Mutations in a minibinder against a bacterial PIN domain-containing protein

A tryptophan sits just ahead of an exposed strand in the target, a bacterial PIN domain-containing protein, and an 81-residue minibinder is modelled against this edge. Every structure, contact and binding outcome described here is computed rather than measured.

Target sequence: MKFWDTSALAPLLWDEQDSTTRSKELNNDPILVVWWATAVEIESALFRRLAKGEIDELNESHARARLSALAQSWVEIQPTESVREMARRLIRVHGLRTADSFQLAAALVACGNRPKEQTFLSGDTLLKKAASKEGFSCR

Starting binder sequence: DKLKKVLKFIKKMAKNFTDDVEYKEFEIRNTNIFVFLYSNSDGNYIIIIIIVKGGKIKASIYETNDKEEADRILKKVESLQ

Structure prediction before any mutation:
Amino acid sequence: MKFWDTSALAPLLWDEQDSTTRSKELNNDPILVVWWATAVEIESALFRRLAKGEIDELNESHARARLSALAQSWVEIQPTESVREMARRLIRVHGLRTADSFQLAAALVACGNRPKEQTFLSGDTLLKKAASKEGFSCR
Amino acid sequence: DKLKKVLKFIKKMAKNFTDDVEYKEFEIRNTNIFVFLYSNSDGNYIIIIIIVKGGKIKASIYETNDKEEADRILKKVESLQ
């Protein structure tokens, strides 16, 4: 199983340095496992990039269409009490930001809290370090 | 092909759960909905809702140790009928 943090998903939606690598990872394993709030995090990222002039409205429109297409066929971890309690533990243990704690919590739920030989995909170095300490293989 | 891969993933996620498996299938306006319930003696529940529409397969996964939360999720699915 490969869990996709928001920062690993974003290269599939707009051009980034690792877009080719992430597209290959999706082609090799088309099962996207994501957190329920990842679409909200993408919305926030699009807003910031548009406001800074890093993308235009056409780029935003294309990214939204790609996100919609991905969302129609992904595996989504839902917000339950178990995910919330796990996220609180991950903050206490690793000092993660709130959004990052939910991403890693969802990944742990998705693998039944058995991360050995399971993959956590992220472009965030600190989040990957926490995921590695929990037992994930990270890329 | 994608459905088979999703079912393999679900089977791995549920491998430590008992045979207390319930399965329900609904069709609503050309959309098929499959519901899987797994439970174990430790009071943990996995509920998997698979939506198949237009050749697309989306899965929603709930894991909880709260029986009331599990019951609410199942009741919402049943109310779609």
């Amino acid at each position: 199983m490969k869990f996709w943090d928001t920062s690993a998903l974003a290269p599939l939606l707009w051009d980034e340095q690792d877009s080719t690598t992430r597209s290959k990872e999706l082609n090799n394993d088309p099962i996207l496992v994501v957190w329920w709030a990842t679409a909200v995090e993408i919305e926030s990222a699009l807003f910031r990039r548009l406001a800074k002039g890093e993308i235009d409205e056409l780029n935003e429109s294309h990214a939204r269409a790609r996100l919609s297409a991905l969302a129609q066929s992904w595996v989504e971890i839902q917000p339950t009490e178990s995910v919330r309690e796990m996220a609180r533990r991950l903050i206490r243990v690793h000092g993660l930001r709130t959004a990052d704690s939910f991403q890693l919590a969802a990944a742990l739920v998705a693998c039944g809290n058995r991360p050995k030989e399971q993959t956590f995909l992220s472009g965030d170095t600190l989040l990957k370090k926490a995921a590695s300490k929990e037992g994930f293989s990270c890329r | 092909d994608k459905l088979k891969k999703v079912l393999k993933f679900i089977k791995k996620m549920a491998k430590n759960f008992t045979d207390d498996v319930e399965y329900k299938e609904f069709e609503i306006r050309n959309t098929n909905i499959f519901v899987f319930l797994y439970s174990n003696s430790d009071g943990n529940y996995i509920i998997i809702i698979i939506i198949v529409k237009g050749g697309k397969i989306k899965a929603s996964i709930y894991e909880t140790n709260d029986k009331e939360e599990a019951d609410r999720i199942l009741k919402k699915v049943e109310s779609l009928q």

The binder's fourth strand pairs with the target through backbone hydrogen bonds, binder Ala59 with target Trp74 and Glu76, and binder Ile61 with target Glu76 and Gln78. The binder's first helix covers a neighbouring hydrophobic patch formed by target Met1, Ile31 and Val33. Each trial mutates the working design, meaning the best binder so far, and is compared with it.

In trial 1, the Phe9Pro + Ile57Asp + Glu69Asp variant shows greatly reduced predicted binding. In the working design, Phe9 in the first helix rests on target Met1 and Val33, Ile57 in the fourth strand grazes target Gln72 to Trp74, and Glu69 in the second helix contacts target Thr80 and Glu81. The variant cannot be placed reliably. Proline may disrupt the helix and aspartate suits strands poorly, but the effects cannot be separated.

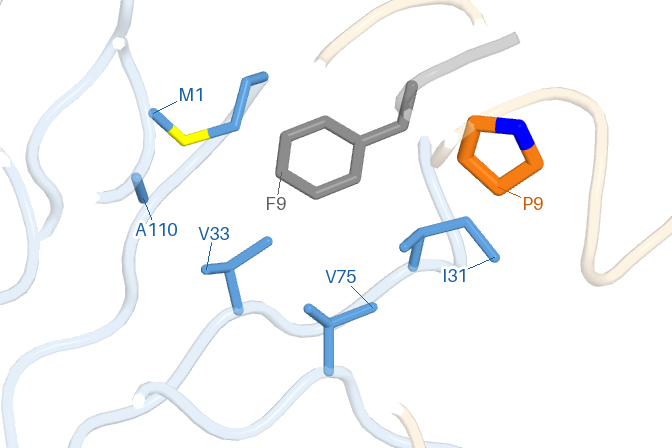
Phe9Pro near target Met1, Ile31 and Val33, with the old side chain gray, the new one orange and target residues blue. Here and below, any dashes link polar atoms that lie close in one sampled model; the description keeps to bonds found in a majority of the models.

In trial 2, with Ile61Asn + Glu63Lys + Thr64Asn in place, the binder is predicted to bind far worse. These fourth-strand mutations replace Ile61, which lies against target Val75 and Ile77, Glu63, which meets target Thr80 and Val109, and the peripheral Thr64. No dependable binding mode emerges, possibly because a polar amide suits the hydrophobic surface under position 61 poorly.

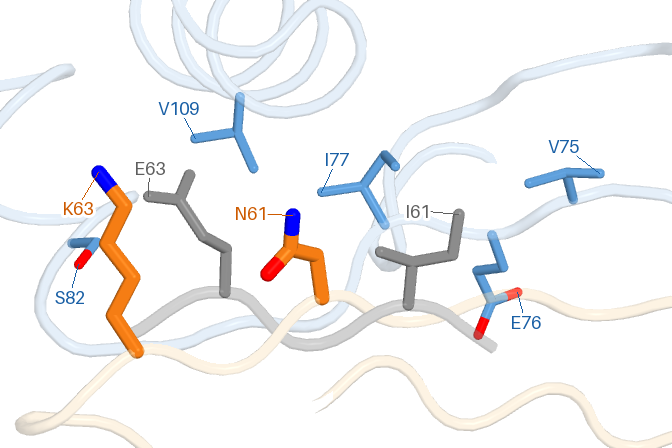
Ile61Asn and Glu63Lys near target Val75, Ile77 and Val109.

Trial 3 is Lys56Leu + Ile57Tyr: predicted binding holds steady against the working design. Leucine touches target Gln72 as lysine does, and Tyr57 turns a glancing contact into backbone hydrogen bonds with target Gln72 and Ser73. Binder Lys2, however, loses target Ile31 and Ser73, so gains and losses may cancel. Neither mutation is kept.

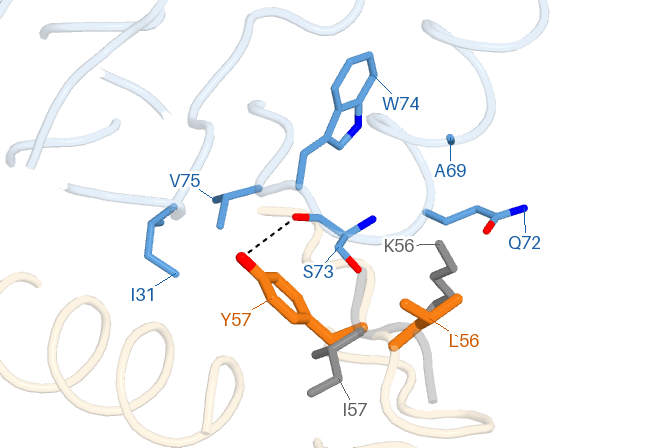
Lys56Leu and Ile57Tyr near target Gln72, Ser73 and Trp74.

According to the model, Lys5Gln + Ile61Thr + Tyr62Asn in trial 4 probably lowers affinity sharply. Beforehand, binder Lys5 leans on target Ile31, Ile61 on target Val75 and Ile77, and Tyr62 on target Gln78 and Thr80. The variant has no trustworthy placement, perhaps because the smaller, more polar strand residues offer too little packing surface.

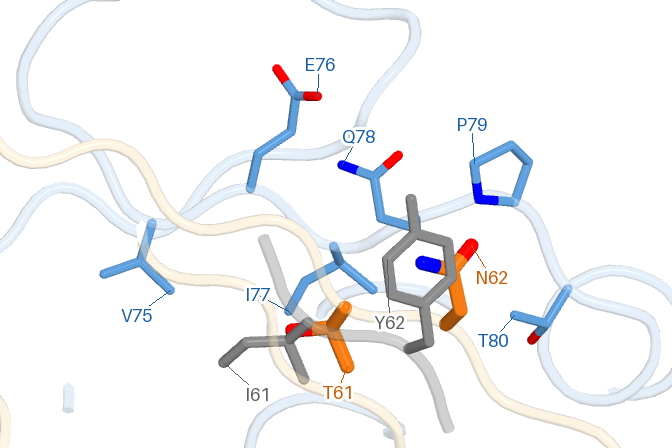
Ile61Thr and Tyr62Asn beside target Val75 to Thr80.

Carrying Lys5Glu + Asn65Asp in trial 5, the binder is expected to bind about as before. Position 5 draws back from target Ile31, while binder Phe9 gains contact with it. Loop residue 65 only brushes target Ser82 in either form. Both positions appear to tolerate a negative charge, and the working design stays unchanged.

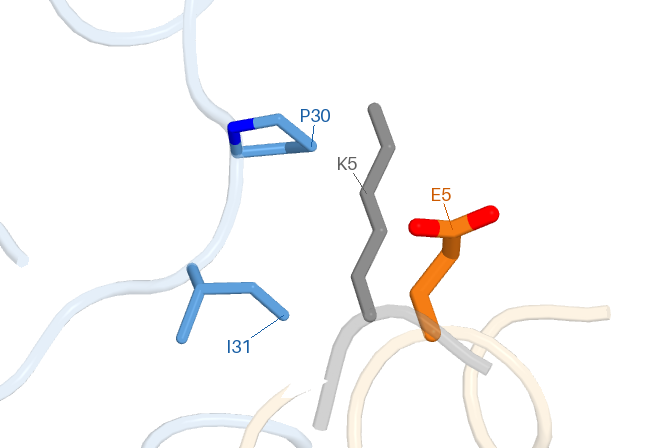
Lys5Glu near target Pro30 and Ile31.

In trial 6, the Glu63Arg + Glu69Met variant shows reduced predicted binding. Position 63 gives up its backbone hydrogen bond to target Thr80 and its packing against target Val109, retaining only a faint touch on target Ser82. Position 69 loses target Thr80 and Glu81. The binder shifts, suggesting that this end of the interface helps to position it.

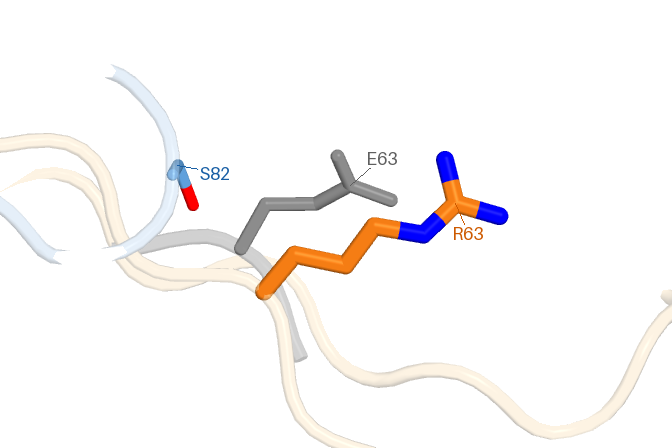
Glu63Arg near target Ser82.

In trial 7, with Phe9Leu + Asn65Asp in place, the binder is predicted to bind worse. Leu9 keeps target Met1 but no longer reaches target Val33, while Asp65 gains a backbone hydrogen bond to target Ser82. Asn65Asp also occurs in the neutral trial 5, which suggests, without proving it, that the cost lies in losing the broad aromatic ring.

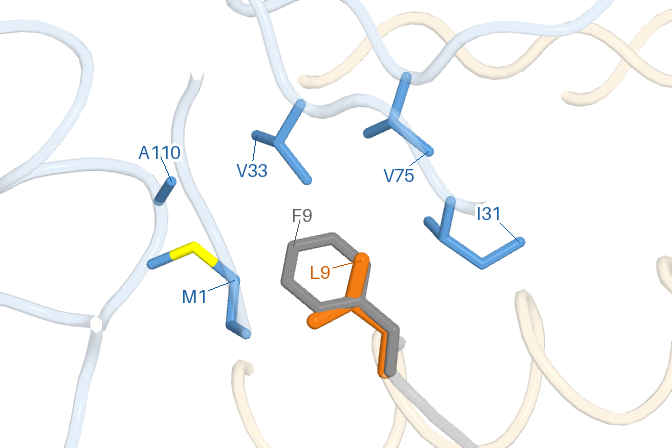
Phe9Leu near target Met1, Ile31 and Val33.

Trial 8 is Lys2Met + Glu63Gln: predicted binding improves over the working design. In the first helix, Met2 trades lysine's hydrogen bond to the target Ser73 backbone for packing that extends from target Ile31 to Pro30, a nonpolar surface likely to suit methionine. Gln63 removes a charge while preserving the contacts with target Thr80 and Val109. Either change may be responsible, and both are carried forward.

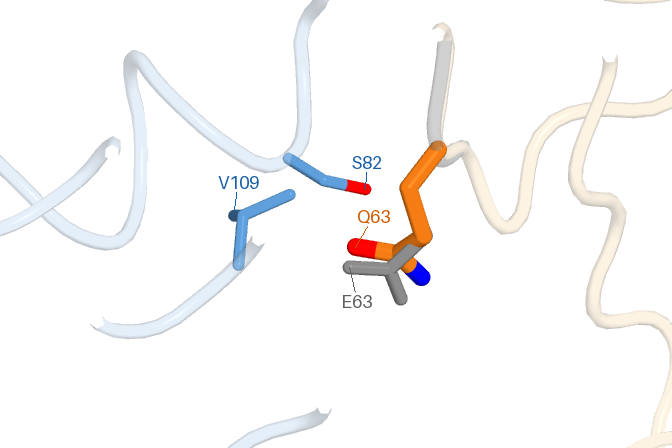
Glu63Gln near target Ser82 and Val109.

According to the model, Met13Gln + Asn16Arg + Asn40Val in trial 9 probably raises affinity. In the first helix, position 13 exchanges packing against target Ala110 for a hydrogen bond to target Gln118. Where Asn16 simply rests on target Arg114, Arg16 hydrogen-bonds to the backbone of target Cys111 and Arg114 and reaches target Gln118, as befits a long side chain rich in donors. Val40 gives the second strand a new contact with target Gly112. The gain plausibly reflects fuller coverage of this region, and all three mutations enter the working design.

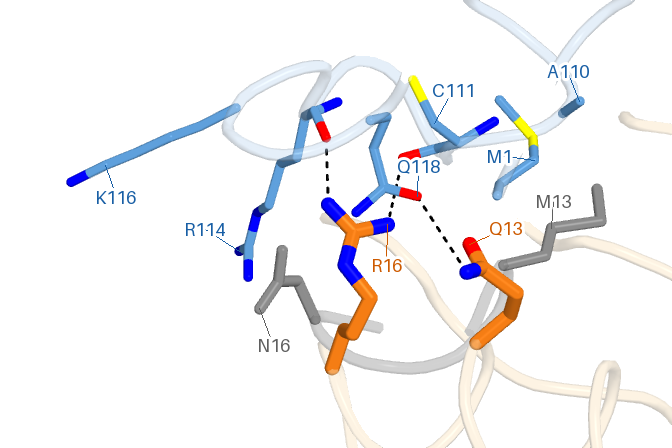
Met13Gln and Asn16Arg near target Ala110, Cys111, Arg114 and Gln118.

Carrying Val6Ile + Asn65Asp in trial 10, the binder is expected to bind much as before. Either side chain at helix position 6 only skims target Ile31, Ser73 and Val75, and residue 65 stays at the fringe of target Ser82. The interface is essentially unaltered, and the mutations are not retained.

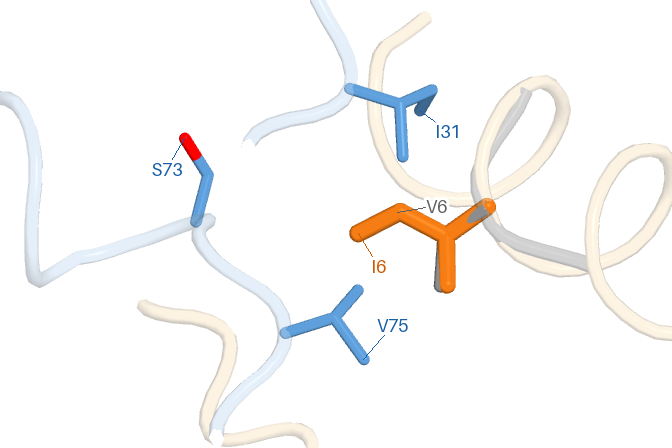
Val6Ile near target Ile31, Ser73 and Val75.

In trial 11, the Phe9Ile + Phe17Trp + Lys56Gln variant shows much weaker predicted binding. Ile9 keeps target Ile31 but loses target Met1 and Val33. Binder Phe17, in the first helix, lies across target Cys111, Gly112 and Arg114; of these, tryptophan retains only Gly112, although it hydrogen-bonds to the target Val109 backbone. Gln56 still meets target Gln72. The new hydrogen bonding apparently cannot offset the lost packing.

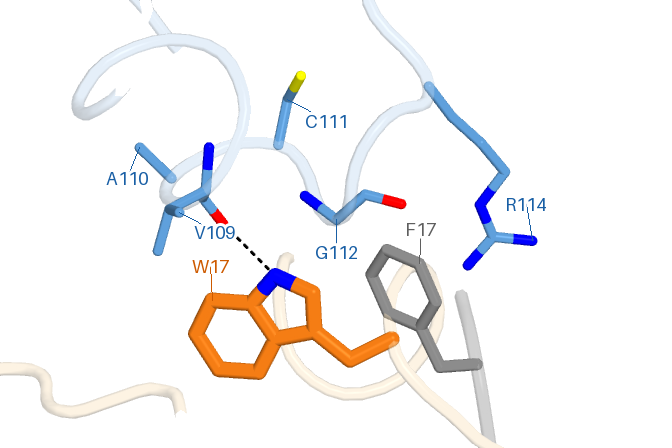
Phe17Trp near target Val109, Cys111, Gly112 and Arg114.

In trial 12, with Arg16Tyr + Phe17Ile + Tyr62Ser in place, the binder is predicted to bind far worse. The arginine's hydrogen bonds vanish, Tyr16 and Ile17 merely graze target Arg114, and Ser62 lacks tyrosine's packing against target Gln78 and Thr80. The binder moves so that its Ile57 pairs with target Glu76 and its Ala59 with target Gln78, suggesting that the original side chains help hold the strand in register.

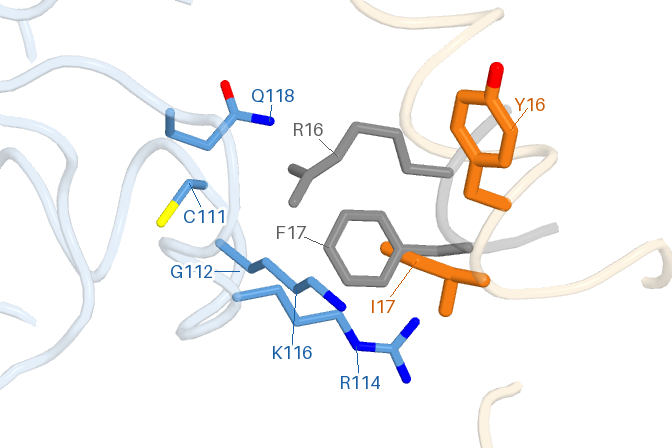
Arg16Tyr and Phe17Ile near target Cys111, Gly112, Arg114 and Gln118.

Trial 13 is Phe9Val + Gln13Glu + Val40Ala: predicted binding deteriorates sharply. Val9 leaves the target's hydrophobic patch, Glu13 loses the hydrogen bond to target Gln118, and Ala40 falls short of target Gly112. Binder Arg16 also loses its bonds to the target backbone. Shorter side chains and the added charge may each contribute.

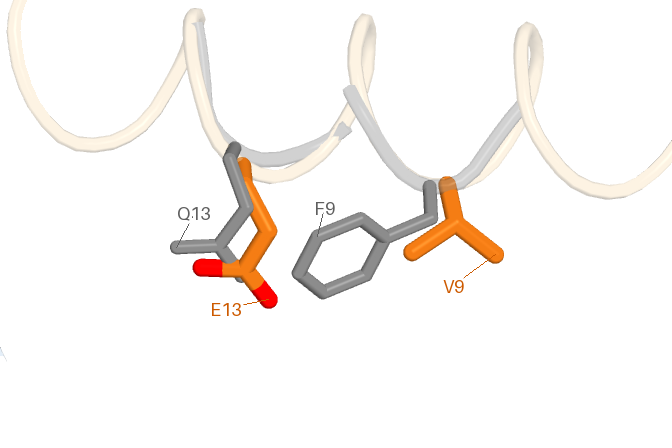
Phe9Val and Gln13Glu, with no target residue drawn.

According to the model, Phe9Ile + Ile46Val + Asn65Ser in trial 14 probably lowers affinity. Ile9 only brushes target Ile31, whereas phenylalanine spans the patch. Position 46 in the third strand loses marginal contact with target Val109 and Gly112, as does position 65 with target Ser82. The strand pairing slips again, possibly because the helix is less well anchored.

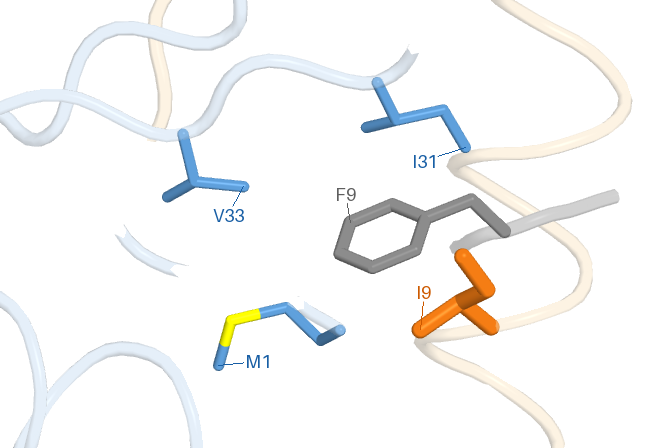
Phe9Ile near target Met1, Ile31 and Val33.

Carrying Arg16Ala + Phe17Ser + Ile57Phe in trial 15, the binder is expected to bind less readily. Ala16 keeps a backbone hydrogen bond to target Arg114 but cannot make arginine's side-chain bonds, and Ser17 leaves target Cys111 and Gly112. Phe57 reproduces isoleucine's contacts with target Gln72 and Ser73, so the loss more likely arises in the helix.

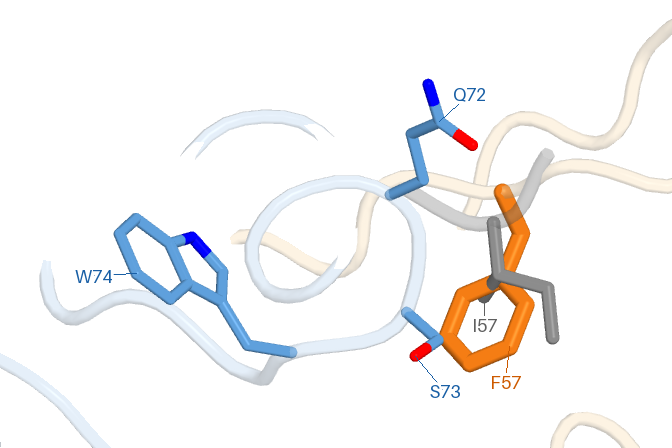
Ile57Phe near target Gln72, Ser73 and Trp74.

In trial 16, the Met2Ala + Phe17Ile variant shows greatly reduced predicted binding. Ala2 holds target Ile31 but loses target Pro30 and Ser73, while Ile17 holds target Arg114 but loses target Cys111 and Gly112. Thinner packing at both ends of the first helix is a plausible cause.

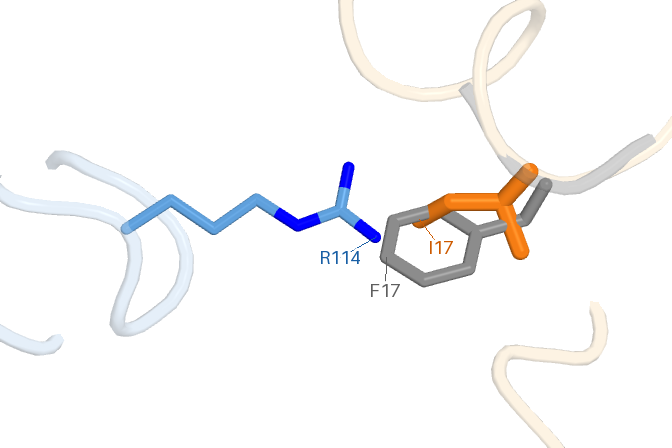
Phe17Ile near target Arg114.

In trial 17, with Gln13Met + Arg16Gln + Phe17Ile in place, the binder is predicted to bind far worse. Met13 forfeits the hydrogen bond to target Gln118, Gln16 keeps only the backbone bond to target Arg114, and Ile17 touches only target Gly112. These side chains seem to lack the donors and flat surface that this region favors.

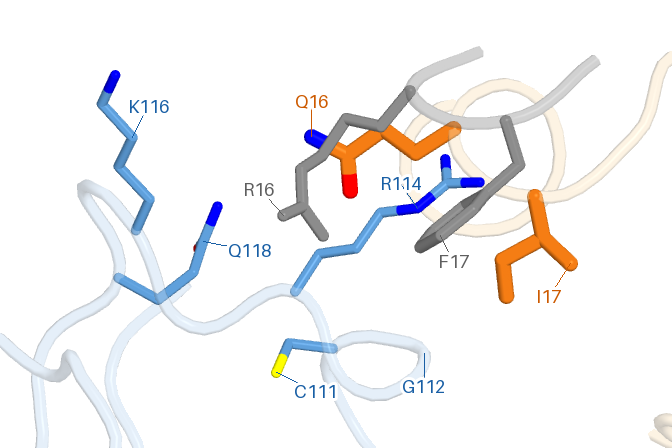
Arg16Gln and Phe17Ile near target Cys111, Gly112, Arg114 and Gln118.

Trial 18 is Gln13Ala + Ile61Glu + Tyr62Lys: predicted binding falls far below that of the working design. The mutations remove the amide that bonds to target Gln118, put a charge where isoleucine meets target Val75 and Ile77, and replace the ring lying on target Gln78 and Thr80. No reliable complex is obtained, so a penalty for burying glutamate remains an inference.

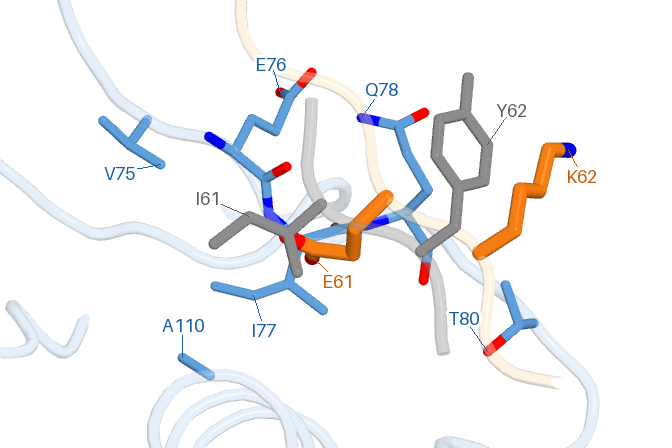
Ile61Glu and Tyr62Lys near target Val75, Ile77, Gln78 and Thr80.

The best design overall is that of trial 9, which carries Lys2Met + Met13Gln + Asn16Arg + Asn40Val + Glu63Gln. It is predicted to bind far better than the starting design, through a confidently modelled interface.

Final binder sequence: DMLKKVLKFIKKQAKRFTDDVEYKEFEIRNTNIFVFLYSVSDGNYIIIIIIVKGGKIKASIYQTNDKEEADRILKKVESLQ

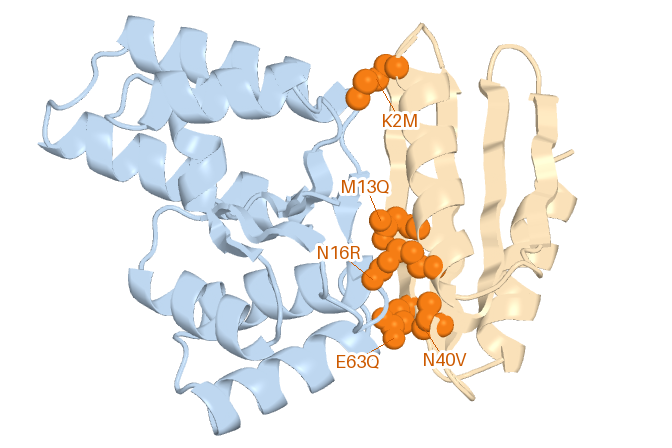
The final complex, with the target pale blue, the binder pale orange and side chains that differ from the start as orange spheres.

The predictions favor a binder strand paired with target Glu76 and Gln78. Along it they favor hydrophobic Ile61 against target Val75 and Ile77, aromatic Tyr62 against target Gln78 and Thr80, and a residue such as Gln63 that preserves contact with target Thr80 and Val109. In the binder's first helix, they favor a long nonpolar side chain at position 2 for target Pro30 and Ile31, and phenylalanine both at 9, for target Met1, Ile31 and Val33, and at 17, for target Cys111, Gly112 and Arg114. Hydrogen-bonding Gln13 and Arg16, with nonpolar Val40, complete the binder's cover of that loop and of target Gln118.

Binder positions 5, 6, 56, 57 and 65 accept some substitutions without predicted benefit. The predictions disfavor polar or charged residues at 61, small or charged ones at 62, basic ones at 63, and every tested replacement of Phe9, Arg16 or Phe17. Because the mutations are tested in groups, these preferences for individual positions are inferred.